Researcher: The target is a type II toxin-antitoxin system HicB family antitoxin from Phyllobacteriaceae, possibly one domain of it: MRIEHVALIHRLEDRRFRVSFPDVPQCIGTGGTPRRAVRSGRAALRKHIDSCVRRGSQLPVRSCFGPDIGDAFAMVFIAVECRERGGPTDGDPRTR

The starting nanobody, numbered sequentially along its chain, is: EVQLVESGGGLVQPGGSLRLSCAASDYTFSDYAMGWYRQAPGKGREFVAAILRSGSTYYADSVKGRFTISRDNSKNTVYLQMNSLRAEDTAVYYCAAHNVARGFSQYWGQGTQVTVSS

Modeller: All structures and binding outcomes here are computed predictions, not measurements.

Researcher: What does L52P/G103F do? The binder's L52, in CDR2, rests on target V6 and F77, while G103 in CDR3 grazes target R35 and V38.

Modeller: It is predicted to bind far worse than the start, with no reliable pose. Proline may distort CDR2, or phenylalanine may crowd the target's helix.

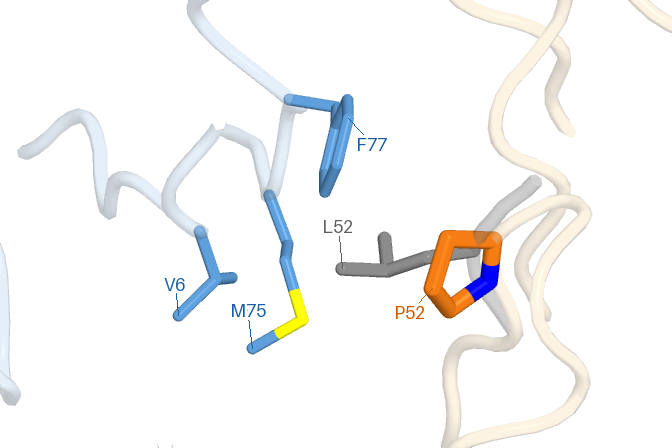
L52P overlaid on the earlier pose near V6, M75 and F77, with the old side chain gray, the new orange and target residues blue. Throughout, dashed lines are the polar contacts of just the one model drawn; the text follows the consensus of the predictions, so the two can differ.

Researcher: And L52F/F104M? F104, in CDR3, lies against target I9, P34, R35 and F73.

Modeller: This variant is far inferior by the score, and its placement is uncertain. Both positions stay hydrophobic, so shape probably matters too.

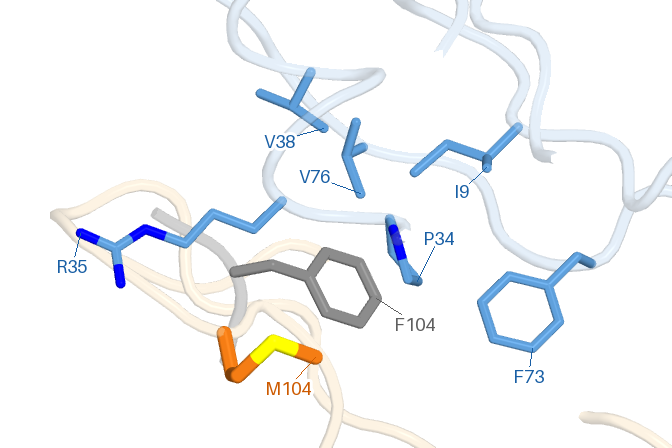
F104M overlaid on the earlier pose near target I9, P34, R35 and F73.

Researcher: H98D/F104Y changes the same phenylalanine, plus a CDR3 histidine touching target A74 and V76.

Modeller: That is expected to hurt, and no dependable pose emerges. Tyrosine's hydroxyl may suit the largely nonpolar patch poorly, but its effect isn't isolated.

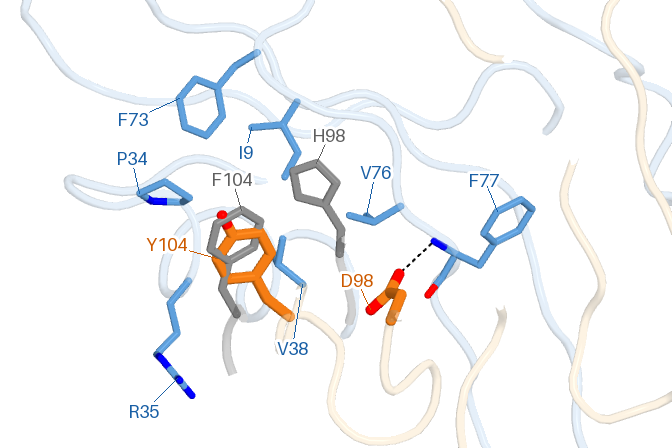
F104Y and H98D with target I9, P34, F73 and V76.

Researcher: What about H98Y/N99D/V100T, all in CDR3? N99 has no lasting contact. V100 meets target V38, V76 and I78, and its backbone hydrogen-bonds to R42.

Modeller: It is predicted to weaken binding. With three mutations and an unsettled pose, the cause is unclear.

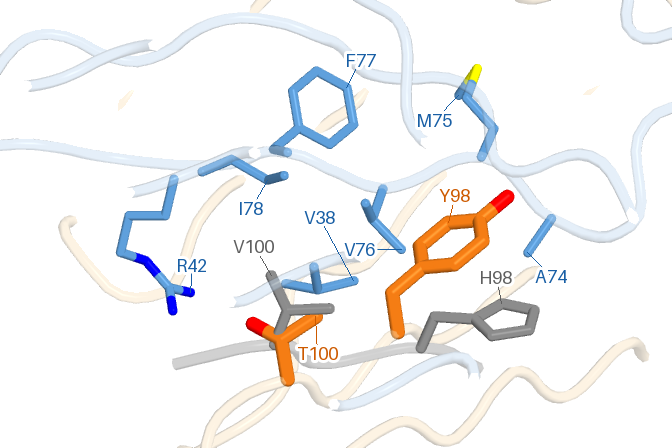
V100T and H98Y with target V38, R42, A74 and V76.

Researcher: Y59F/F104N pairs the CDR3 phenylalanine with a CDR2 tyrosine that brushes target I69.

Modeller: Predicted binding is much worse, without a trustworthy pose. A small, polar asparagine would plausibly leave the patch around target I9 and F73 poorly covered.

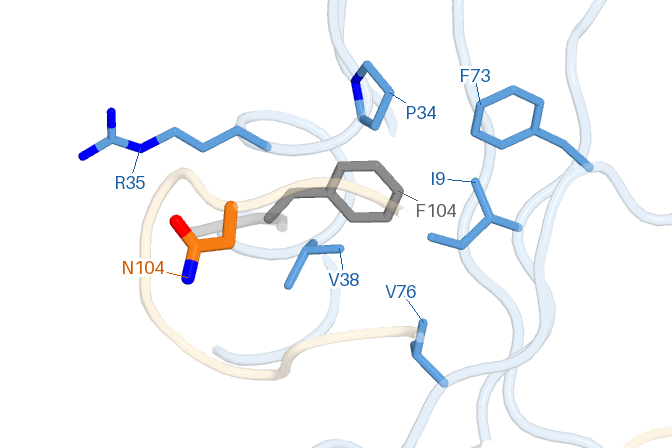
F104N overlaid on the earlier pose near target I9, P34 and F73.

Researcher: How does V100G/Q106R fare? Besides the valine, it replaces a CDR3 glutamine in slight contact with target F73.

Modeller: It is expected to hurt badly, and the model cannot place it firmly. Glycine removes the side chain facing target V76 and I78, while arginine adds positive charge near an arginine-rich target. Either could contribute.

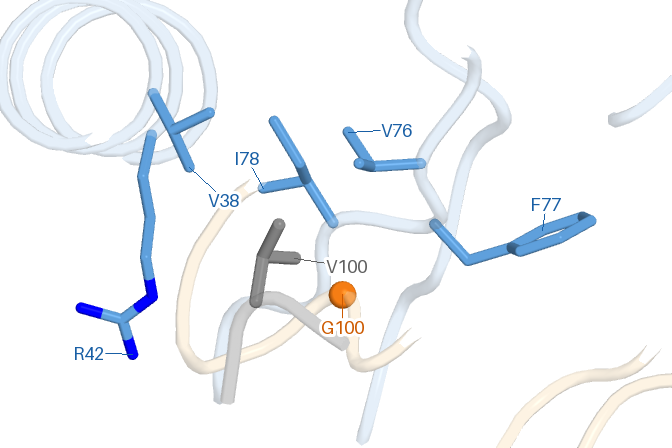
V100G with target V38, R42, V76 and I78.

Researcher: And D31T/H98F? D31, in CDR1, makes no consistent contact, while H98 sits on target A74 and V76.

Modeller: The pair is inferior by the score, with no clear pose. As with tyrosine earlier, a larger ring at 98 may fit poorly.

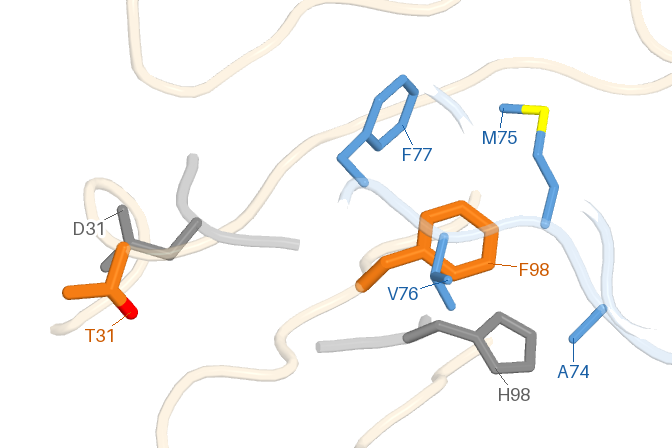
H98F and D31T with target A74, M75 and V76.

Researcher: L52H/Y58D/F104N brings in Y58, a CDR2 residue lying on target V6 and M75.

Modeller: It is predicted to weaken binding sharply, and the pose is unresolved. Making all three side chains more polar probably sacrifices hydrophobic packing.

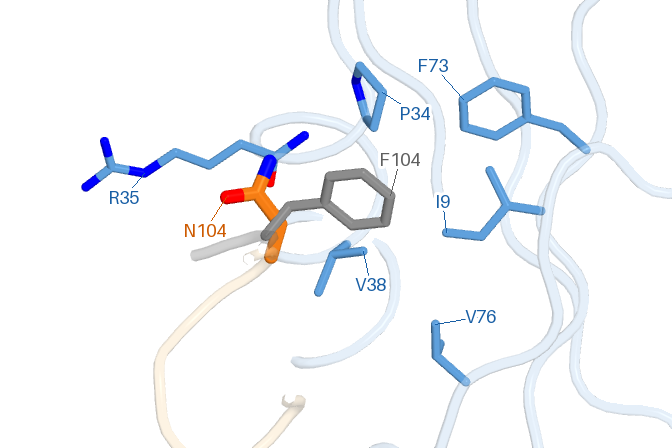
F104N overlaid on the earlier pose near target I9, R35 and F73.

Researcher: What of G103N/F104M, where both original residues touch target R35?

Modeller: By the score it is far inferior, again lacking a reliable pose. Flexible methionine may not replace a flat ring, or the loop may need its glycine.

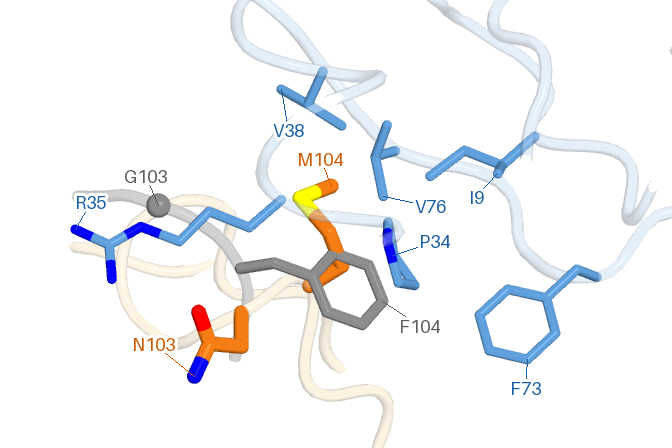
F104M and G103N with target P34, R35, V38 and F73.

Researcher: Y58V/G103E alters the tyrosine on target V6 and M75, and the glycine beside target R35.

Modeller: This one is predicted to bind much worse, with its position in doubt. Valine has less reach than tyrosine, and any side chain at 103 may crowd the helix.

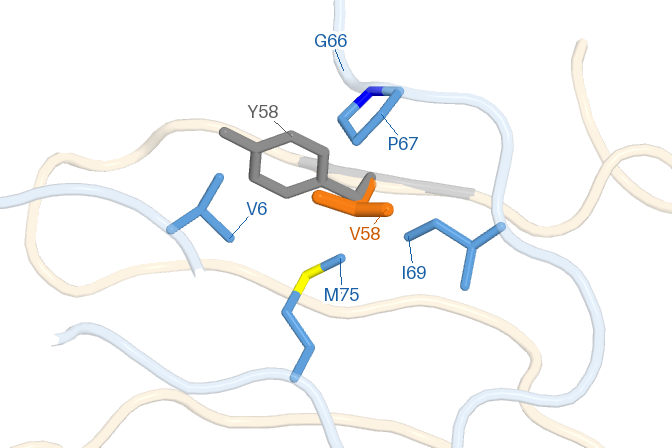
Y58V overlaid on the earlier pose near target V6, I69 and M75.

Researcher: And L52Y/R53D? Next to the leucine, CDR2's R53 forms a salt bridge with target E4 but sits near the like-charged R2.

Modeller: It is expected to hurt, and gives no convincing pose. Aspartate could trade repulsion from R2 for repulsion from E4, and tyrosine may be too bulky.

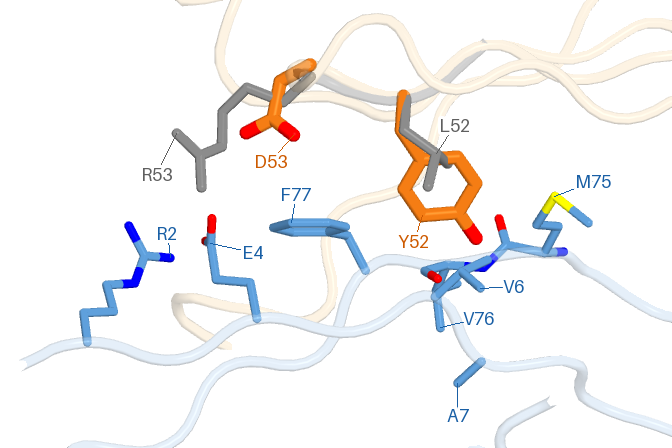
L52Y and R53D overlaid on the earlier pose near target R2, E4, V6 and F77.

Researcher: Y58F/H98R changes the rings resting on target V6 and M75, and on A74 and V76.

Modeller: Binding is predicted to weaken greatly, with no settled pose. Arginine may be unwelcome on this positively charged target, though the lost hydroxyl could also matter.

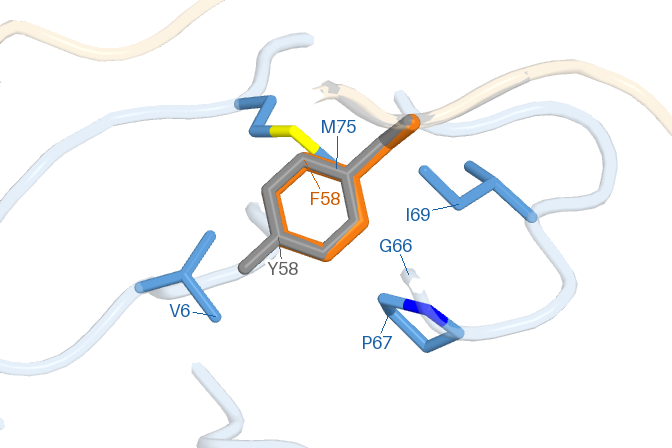
Y58F overlaid on the earlier pose near target V6, I69 and M75.

Researcher: What about H98D/V100T? Both original residues touch target V76, and the valine also meets V38, R42 and I78.

Modeller: It is far superior by the score and replaces the start as the best design so far. D98 touches V76. T100 keeps valine's contacts and adds hydrogen bonds to target R42 and the backbone of F77, probably because threonine offers a similar shape with a hydroxyl. Elsewhere, binder Y58 gains a hydrogen bond to target R62, while binder D61 and F104 reach F65 and V38, respectively. Both mutations appeared earlier in inferior variants, so their partners evidently matter.

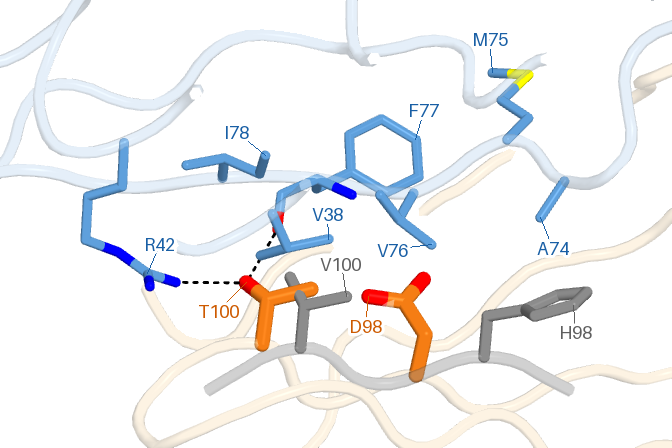
V100T and H98D with target R42, V76, F77 and I78.

Researcher: On that design, how does A33D/Y58W/S105D do? A33 in CDR1 grazes target F77, Y58 now lies on R62 and F77, and S105 in CDR3 has no steady contact.

Modeller: It is predicted to strengthen binding and becomes the best design so far. W58 spreads across target E4, H5, V6, R62, F65 and F77, while the aspartates gain no contacts. Binder F47 reaches F77, and T57's backbone hydrogen-bonds to R62. The broader ring is a plausible reason, though added negative charge may help too.

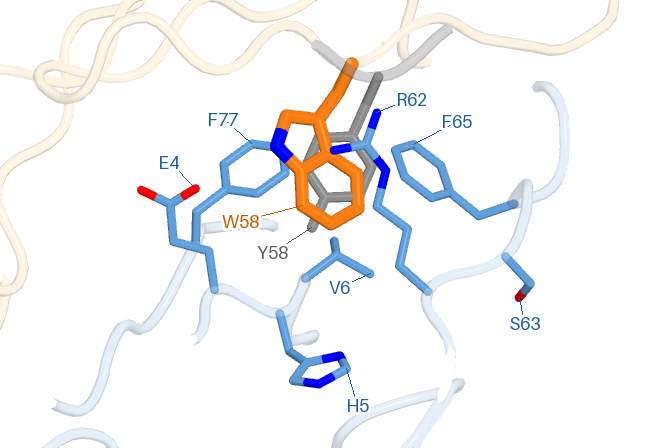
Y58W with target E4, H5, V6, R62, F65 and F77.

Researcher: And A50I/L52M/Q106V? A50 in CDR2 and L52 both press on target F77, L52 also meets E4, and Q106 brushes target residues A74 to V76.

Modeller: It is expected to hurt severely relative to the best design so far, and the pose becomes unreliable. There may be little room for isoleucine against F77.

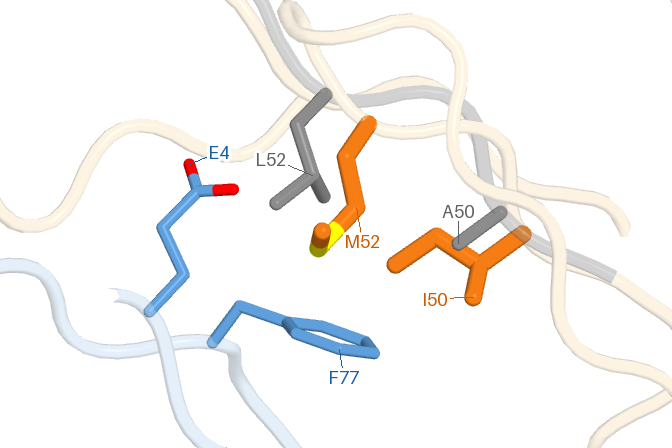
L52M and A50I with target E4 and F77.

Researcher: A50V/R102P/Q106H revisits two of those positions, along with a CDR3 arginine that lightly touches target R39.

Modeller: The variant is predicted to bind far worse. V50 still meets target F77, P102 grazes R42, and H106 rests on A74. However, binder F47 loses F77, and S54 and S56 lose their hydrogen bonds to target E4. Valine may push CDR2 away, or proline may reshape CDR3.

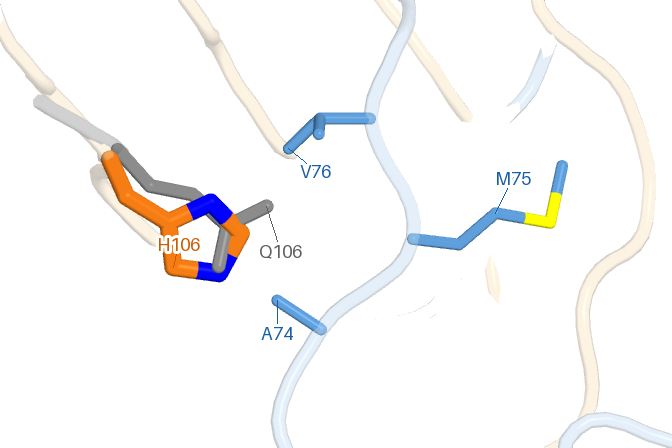
Q106H with target A74, M75 and V76.

Researcher: What does N99D/R102D do? N99 still lacks a steady contact, and R102 sits beside target R39.

Modeller: It is expected to help, and is carried forward as the best design so far. D99 makes no steady contact, while D102 forms a backbone hydrogen bond with R39. Binder F47 and W58 reach target P67, and D61 hydrogen-bonds to G66's backbone, although W58 loses E4 and T100 loses V38. A more negative loop probably suits the helix carrying R35, R39 and R42, but neither mutation can take sole credit.

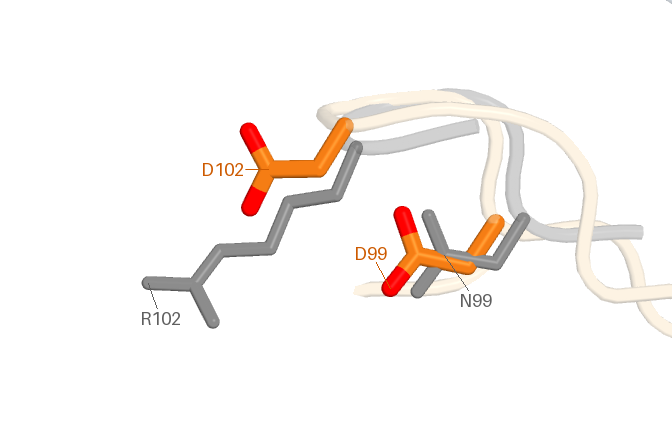
R102D and N99D, with no target residue close enough to be drawn.

Researcher: And A50W/S54Y/D105Y? A50 touches target F77, S54 in CDR2 hydrogen-bonds to E4, and D105 now forms a salt bridge with R35.

Modeller: It is far inferior by the score, with no credible pose. The large rings probably crowd the interface and disrupt those polar contacts.

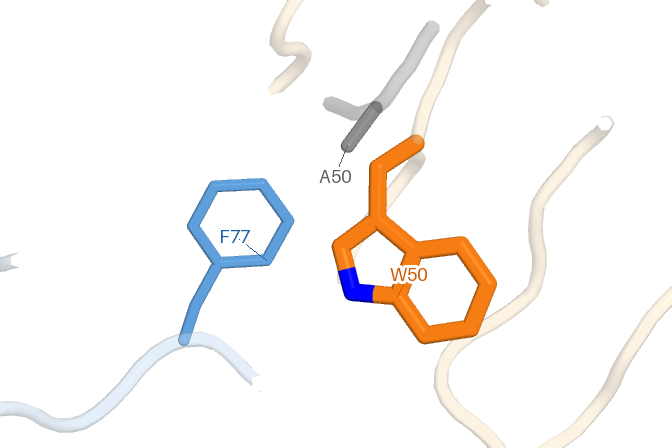
A50W with target F77.

Researcher: Which design is best overall?

Modeller: The one carrying A33D/Y58W/H98D/N99D/V100T/R102D/S105D. It is predicted to bind far better than the start, with a confidently modelled interface: EVQLVESGGGLVQPGGSLRLSCAASDYTFSDYDMGWYRQAPGKGREFVAAILRSGSTWYADSVKGRFTISRDNSKNTVYLQMNSLRAEDTAVYYCAADDTADGFDQYWGQGTQVTVSS

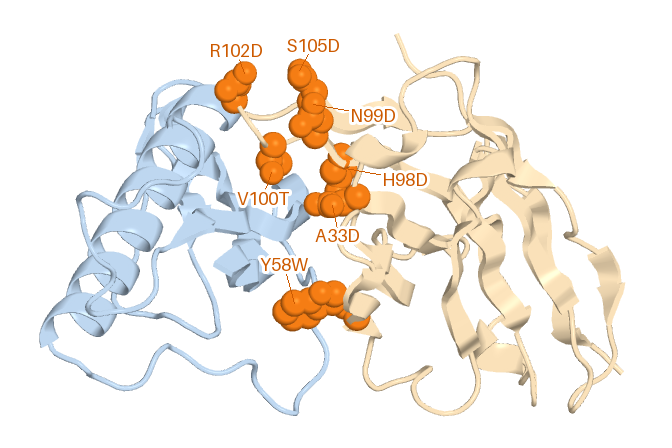
The final complex, target pale blue and binder pale orange, with side chains that differ from the start as orange spheres.

Researcher: What does this target want from a binder?

Modeller: The predictions favor hydrophobic packing bordered by hydrogen bonds and negative charge. Around target F77, they favor the binder's framework F47, a small A50, L52 and a broad W58, which also covers V6, R62 and P67. Binder S54 and S56 supply hydroxyls for target E4.

In CDR3, they favor F104 against target I9, P34, R35, V38, A74 and V76, and threonine at 100 alongside aspartate at 98, with T100 hydrogen-bonding to R42 and F77's backbone. An acidic loop appears to suit the arginine-rich helix, with binder D105 pairing with R35.

They argue against enlarging A50, putting a bigger ring or arginine at 98, or replacing L52, G103, F104 or Q106, whose side chain ends up hydrogen-bonding to target M75's backbone. Since every variant combines mutations, these preferences for individual positions remain inferences.